Q: What is the target?

A: It is a bacterial transcriptional regulator of the FadR family, possibly just one domain of it. The binder is an 87-residue minibinder.

Q: Here are the starting sequences.

Target: MQFDEIMKSMEDSFEAGKTSEEEDSRLHITIAKATHNVIWLHMMHTIFDVMQEFLNLIWQKVYPDTEDRAILLKQHRGIVDAIKNSNSRDAYERMLEHLSFAEKKTLAFLSRNSVHELLP

Starting binder: MKLKELIDKLEEFSDKVDDIAEEEYGDNYEDDSNAWFKPAKEYVKSFLKELKKIEKDKDGDFEKIITRLWVDLKKEVIKNLVERLKK

Here is the predicted structure of the unmutated complex.
């Protein structure tokens, strides 16, 4: 199943000390696919196609060490497990927690750094 | 520019969304699962409106605004998914 492949890849990247921005993107796109609403899927593909360099850079700069990456991996695993078990409330609450964590980290980074100067 | 490119591509999608949905899902794209189709279509327009404000406002913080909009999109997506998972 696509979720299992994505989680395996994230776990392998974490163990290898690699970043997981591509698997992160694939996970959220796969969640959009599961809605069976083509609008969500198309919006995500369009945003990734245009903003890929920005999104990848943010992931790499905002999560530079293994502590935050381990938190993300645990969050992603929890979300996937909840979805696979049709545990709707758990999946929703875990995703909101994950998105809040990611937003807070990213906005804090952007307040201290000009990403405009980092992008060509 | 990335902002202009994103606006252009989303405008093109917004104009063709019904055709794209029909090609992907056939006649039932507007049926019982469409509770989210119209709100999602309107979300695209809202997203575009916010992006166009950045383009007009030279002081807009594109990176922070796109970050918030990206998070909001993911919130809508998971909300749609979990409603489909309910029995």

Where do they meet?

A: Three binder helices cover a mostly helical site, rich in nonpolar target residues such as I39, W40, M43, I47, F54 and L107. All structures and outcomes here are computed, so effects on binding are presumably reasonable guesses, not measurements.

Q: The starting binder is the current lead. In the first round, is R68->Y + V71->I predicted to bind more tightly?

A: No, predicted binding is essentially unchanged. Binder R68 rests on target L107, whereas tyrosine only grazes target E103. Isoleucine at 71, a little larger than valine, keeps its contact with E103. The current lead stays.

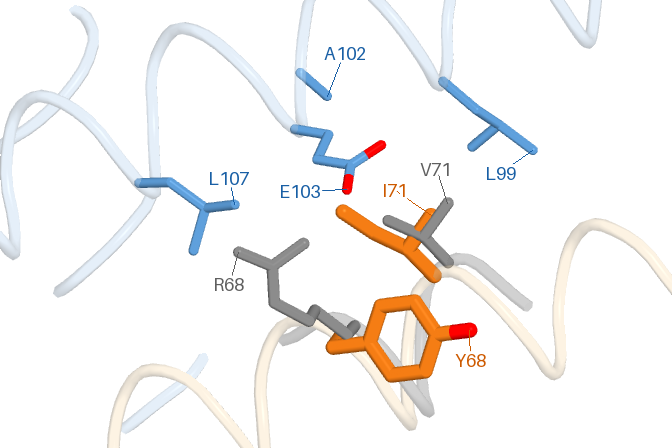
R68->Y + V71->I near target E103 and L107, with old side chains gray, new ones orange and target residues blue. These views use one predicted model apiece and draw its polar contacts as dashes; the text follows the consensus of the predictions, so the two can differ.

Q: Would K9->A + F62->E be expected to lose grip on the target?

A: No, its modelled grip stays about the same, and the lead is kept. Alanine gives up most of lysine's contact with target T46 and V50, and glutamate loses phenylalanine's contact with target M51. Those contacts appear dispensable, perhaps because binder L6 now reaches M51.

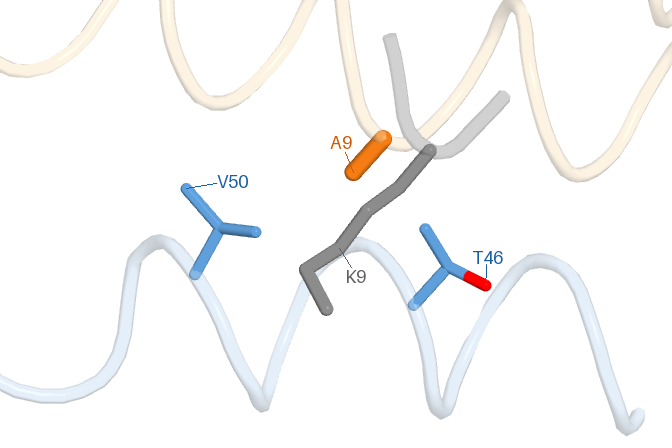
K9->A beside target T46 and V50.

Q: Does L6->N + F13->D retain less predicted affinity than the current lead?

A: Yes, far less is predicted. Asparagine keeps leucine's contact with target V50 but loses I47. Aspartate loses phenylalanine's contact with target I39 and hardly reaches H42. Polar groups probably suit this greasy stretch poorly, though the two effects cannot be separated.

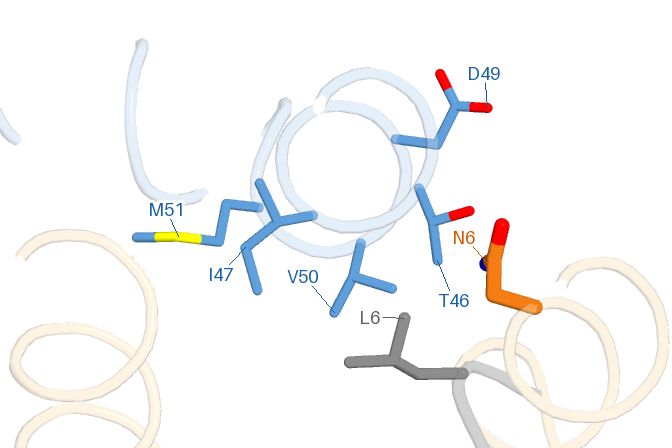
L6->N near target I47, V50 and M51.

Q: Would R68->Y + K79->L be expected to bind less well?

A: No, comparable binding is predicted, so the lead stands. Tyrosine here keeps arginine's contact with target L107 and adds E103, while leucine replaces lysine against target Y92. Neither positive charge seems essential.

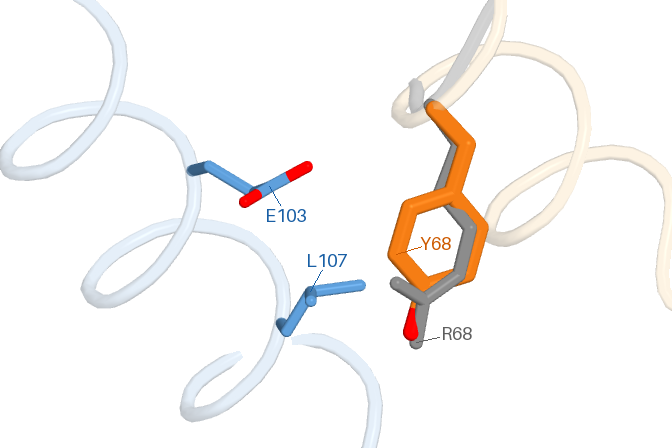
R68->Y beside target E103 and L107.

Q: Is L10->Y + E63->H modelled as binding more tightly?

A: Yes, tighter binding is predicted, and this becomes the current lead. Binder L10 touches target T46; tyrosine also reaches M43 and hydrogen bonds to the target backbone at M43 and I47. Histidine keeps glutamate's neighbours, target F54, L110 and V115, where shedding a negative charge plausibly helps. Either substitution, or both, could be responsible.

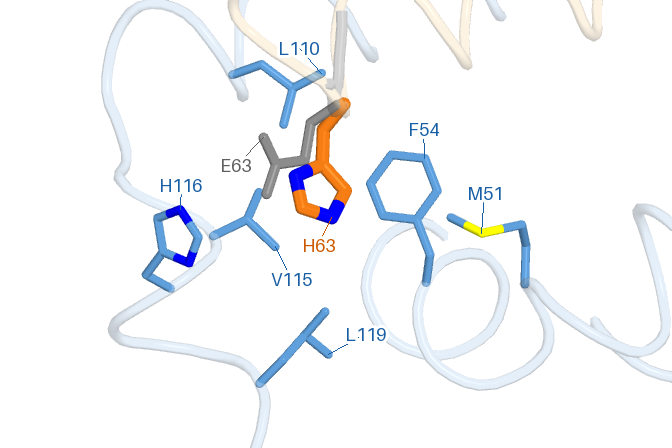
E63->H near target F54, L110 and V115.

Q: If K2->Y + K64->D were made, would its predicted grip loosen?

A: Yes, it is expected to loosen. Tyrosine moves onto target M51 and F54, abandoning lysine's hydrogen bond to the backbone of target V50. The short aspartate still touches target L107 and L110 but loses the hydrogen bond to S111. The new ring contacts apparently fail to compensate.

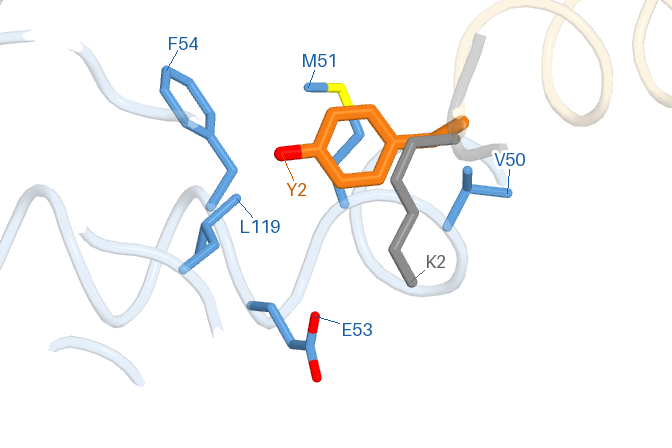
K2->Y near target V50, M51 and F54.

Q: Does Y10->W + T67->M retain less affinity in the predictions?

A: Yes, computed affinity falls. Tryptophan still lies against target M43 and T46 and also touches I47, but it lacks tyrosine's hydroxyl, and the backbone hydrogen bonds disappear. Methionine keeps threonine's contact with target T106 and trades L107 for F54 and L55. The lost bonds are a plausible cause.

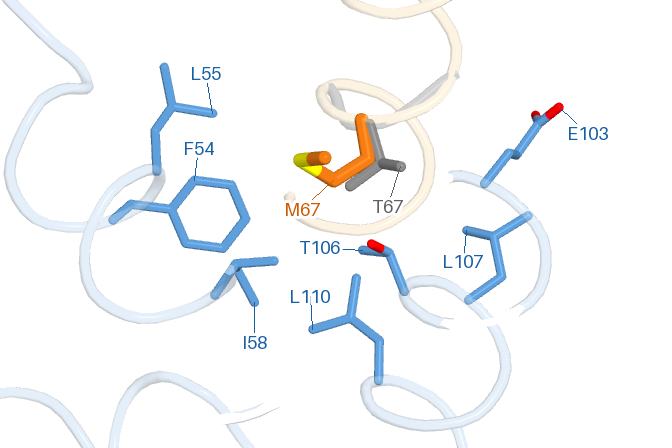
T67->M near target F54, L55, T106 and L107.

Q: Is weaker binding predicted for H63->E + L73->F?

A: Yes, weaker binding is expected. Glutamate still meets target F54, L110 and V115, and phenylalanine takes over leucine's contacts with target W40, M43 and M44. These unchanged partners explain little, though the restored charge or the bulkier ring may fit poorly.

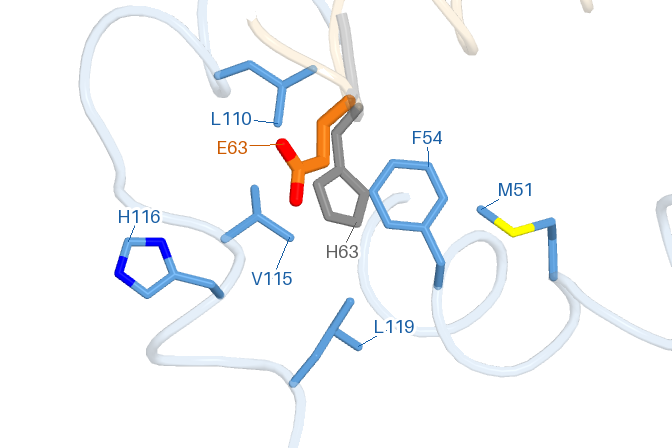
H63->E near target F54, L110 and V115.

Q: Is W36->Y + I66->L predicted to bind more tightly than the current lead?

A: No, it is predicted to bind about equally, and is not adopted. Tyrosine keeps tryptophan's contact with target N37 and adds hydrogen bonds to N37 and the backbone of T35. Leucine swaps target I47 and F54 for M51, while binder Y10 loses its bond to I47. Gains and losses may cancel.

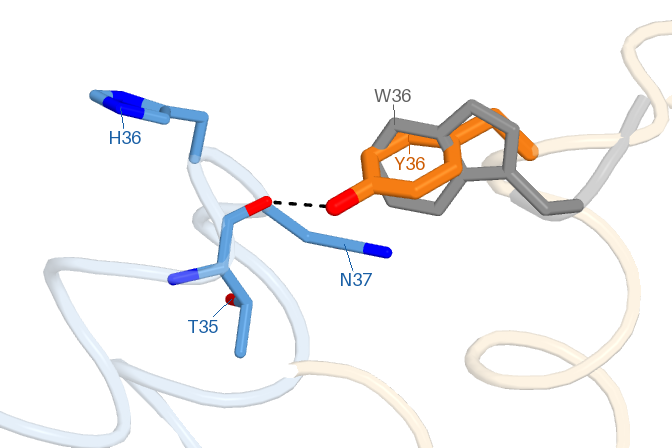
W36->Y beside target T35, H36 and N37.

Q: Would F47->V + H63->E be expected to lose grip?

A: Yes, its modelled grip loosens. Valine still touches target M43, but removing the ring may leave a gap in the binder. Glutamate keeps histidine's partners and even adds hydrogen bonds to target S114 and the backbone of V115 and H116. Extra bonds do not guarantee a better prediction.

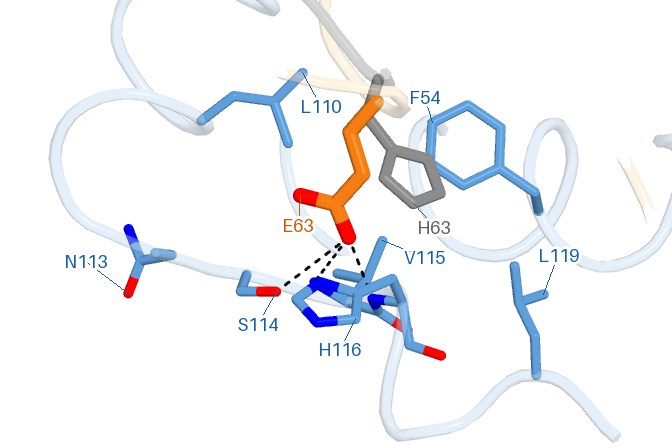
H63->E near target F54, S114, V115 and H116.

Q: Does K79->P + L85->A retain less predicted affinity?

A: Yes, the predicted drop is large. Binder K79 only brushes target Y92, which proline contacts more fully, and alanine loses leucine's faint contacts with target I83, S86 and S88. Such small shifts hardly explain the result. Proline, lacking a backbone NH, probably disrupts the binder's long third helix.

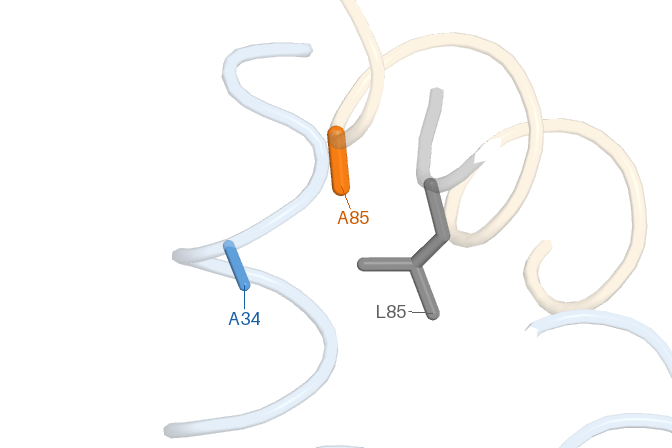
L85->A near target A34, with the old binder laid onto the new pose.

Q: Would V44->L + E76->Q be expected to bind less well?

A: No, better binding is predicted, and both substitutions enter the current lead. Position 44 still touches target M43 and position 76 still touches target W40, so the contacts offer no explanation. Leucine favors helices more than valine and may fill the space better, while neutral glutamine may sit more comfortably beside tryptophan.

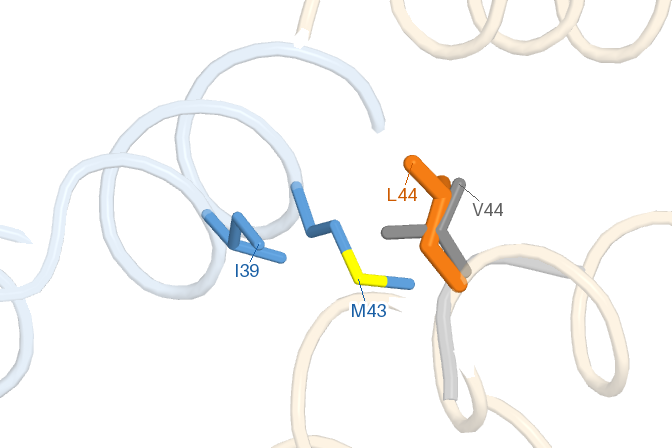
V44->L beside target I39 and M43.

Q: Is R68->K + W70->L modelled as a tighter binder?

A: No, predicted binding hardly moves, and the lead is kept. Lysine preserves arginine's charge and its contact with target L107. Leucine keeps tryptophan's contact with target I47 and exchanges F48 and M51 for L55. Binder I66 shifts onto M51, possibly compensating.

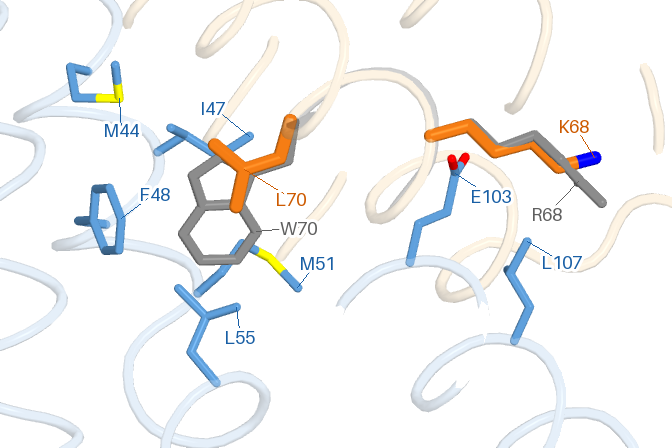
R68->K + W70->L near target I47, F48, L55 and L107.

Q: If F37->L + W70->L were made, would its predicted grip weaken?

A: No, it is expected to hold about as well, leaving the lead unchanged. Leucine at 37 only skims target I39, where phenylalanine rests, but binder K41 picks up that contact. Leucine at 70 again meets target I47 and L55, suggesting that this patch accepts a smaller nonpolar side chain.

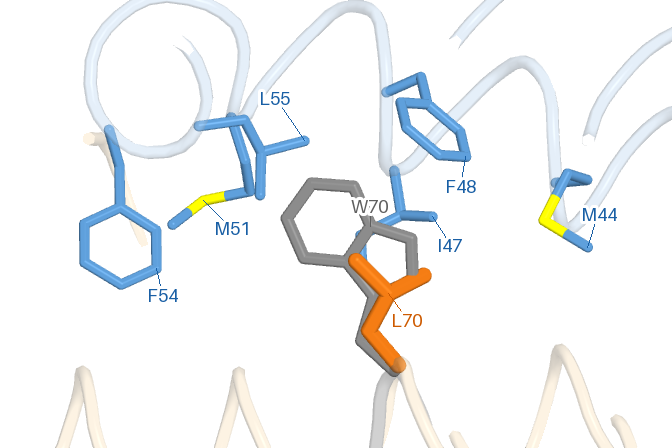
W70->L near target I47, F48, M51 and L55.

Q: Does H63->E + R68->D retain less computed affinity?

A: Yes, it is predicted to retain less. Glutamate keeps target F54 and V115 but trades L110 for L119. Aspartate loses arginine's contact with target L107 and brings a negative charge close to target E103, which probably repels it. Binder K64 also loses its hydrogen bond to target S111.

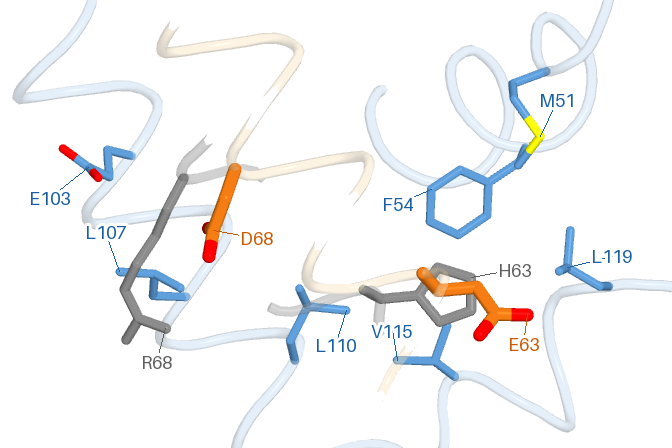
H63->E + R68->D near target F54, E103, L107 and V115.

Q: Would L6->F + Y10->M be expected to bind less well than the current lead?

A: Yes, weaker binding is predicted. Methionine keeps tyrosine's contacts with target M43 and T46 without the backbone hydrogen bonds. Phenylalanine keeps target I47 and V50 but swaps M51 for T46. Binder K2, E5 and K9 all lose contact with V50, perhaps because the ring pushes the first helix outward.

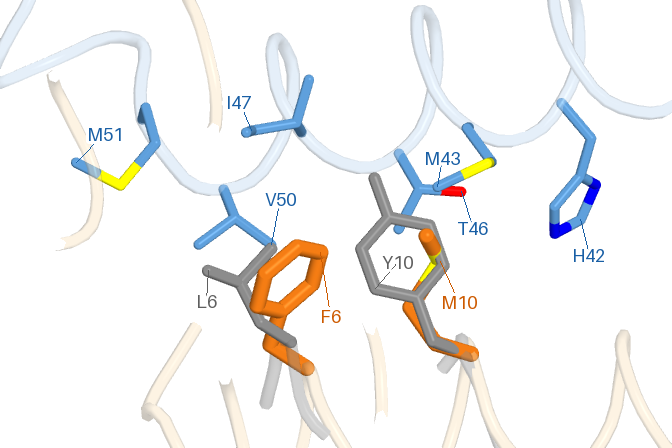
L6->F + Y10->M near target M43, T46, I47 and V50.

Q: Is L6->Y + L44->H predicted to bind more tightly?

A: No, predicted binding is weaker. Tyrosine leaves leucine's place against target I47 and M51, touching D49 and V50 instead. Histidine still meets target M43, but puts a polar ring where a nonpolar side chain sat. Either could spoil the fit.

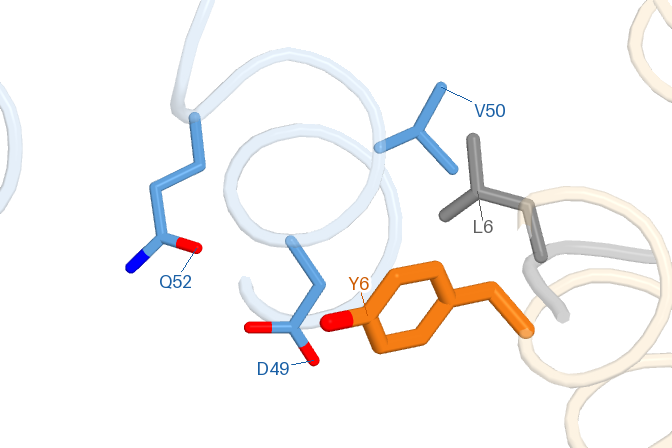
L6->Y near target D49, V50 and Q52, with the old binder laid onto the new pose.

Q: Would K74->F + L81->I be expected to lose grip?

A: Yes, its modelled grip loosens. Phenylalanine meets the same target residues as lysine, H28, M44, F48 and L99, though it is less flexible. Isoleucine keeps target I31, A34 and T35 but loses I83, and binder V82 loses its backbone hydrogen bond to target S88. Branching near the backbone may unsettle this end of the helix.

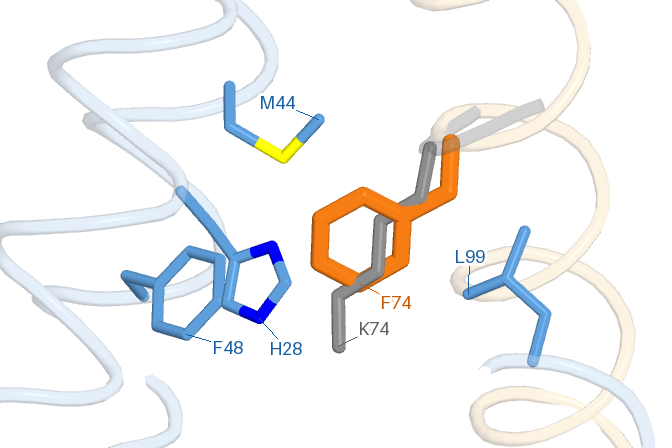
K74->F near target H28, M44, F48 and L99.

Q: Which design comes out best overall?

A: The one carrying L10->Y + V44->L + E63->H + E76->Q. It is predicted to bind better than the starting binder, with a confidently modelled interface.

Final binder: MKLKELIDKYEEFSDKVDDIAEEEYGDNYEDDSNAWFKPAKEYLKSFLKELKKIEKDKDGDFHKIITRLWVDLKKQVIKNLVERLKK

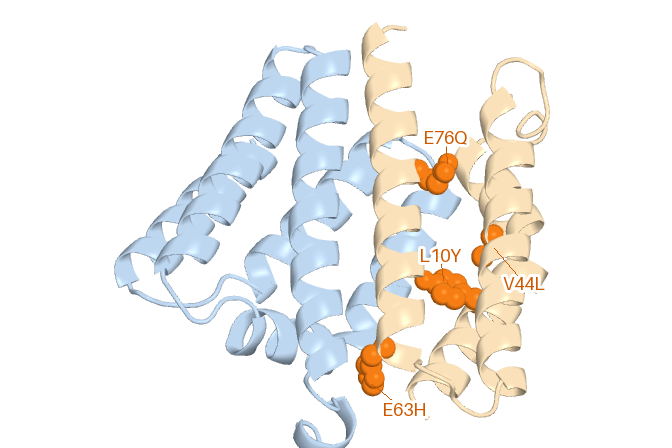
The final complex, with the target pale blue, the binder pale orange and side chains that differ from the start as orange spheres.

Q: What does this target want from a binder?

A: Substitutions come in pairs, so each preference is an inference. On the binder's first helix, the predictions favor leucine at 6 against target I47, V50 and M51, phenylalanine at 13 against I39, and tyrosine at 10, whose hydroxyl can reach the target backbone. On the second, they favor nonpolar L44 and F47 against target M43.

Along the third helix, they favor histidine at 63 beside target F54, lysine at 64 reaching target S111, and L73 and neutral Q76 around target W40. Binder K74 and L81 seem worth keeping, while tryptophan or leucine serves at 70. Binder positions 9, 36, 37, 62 and 71 tolerate the substitutions tried.

The predictions argue against polar residues on the first helix's nonpolar face, aromatic rings at 6, proline within the third helix, and negative charge at 63, 64 or 68, the last of which sits close to target E103.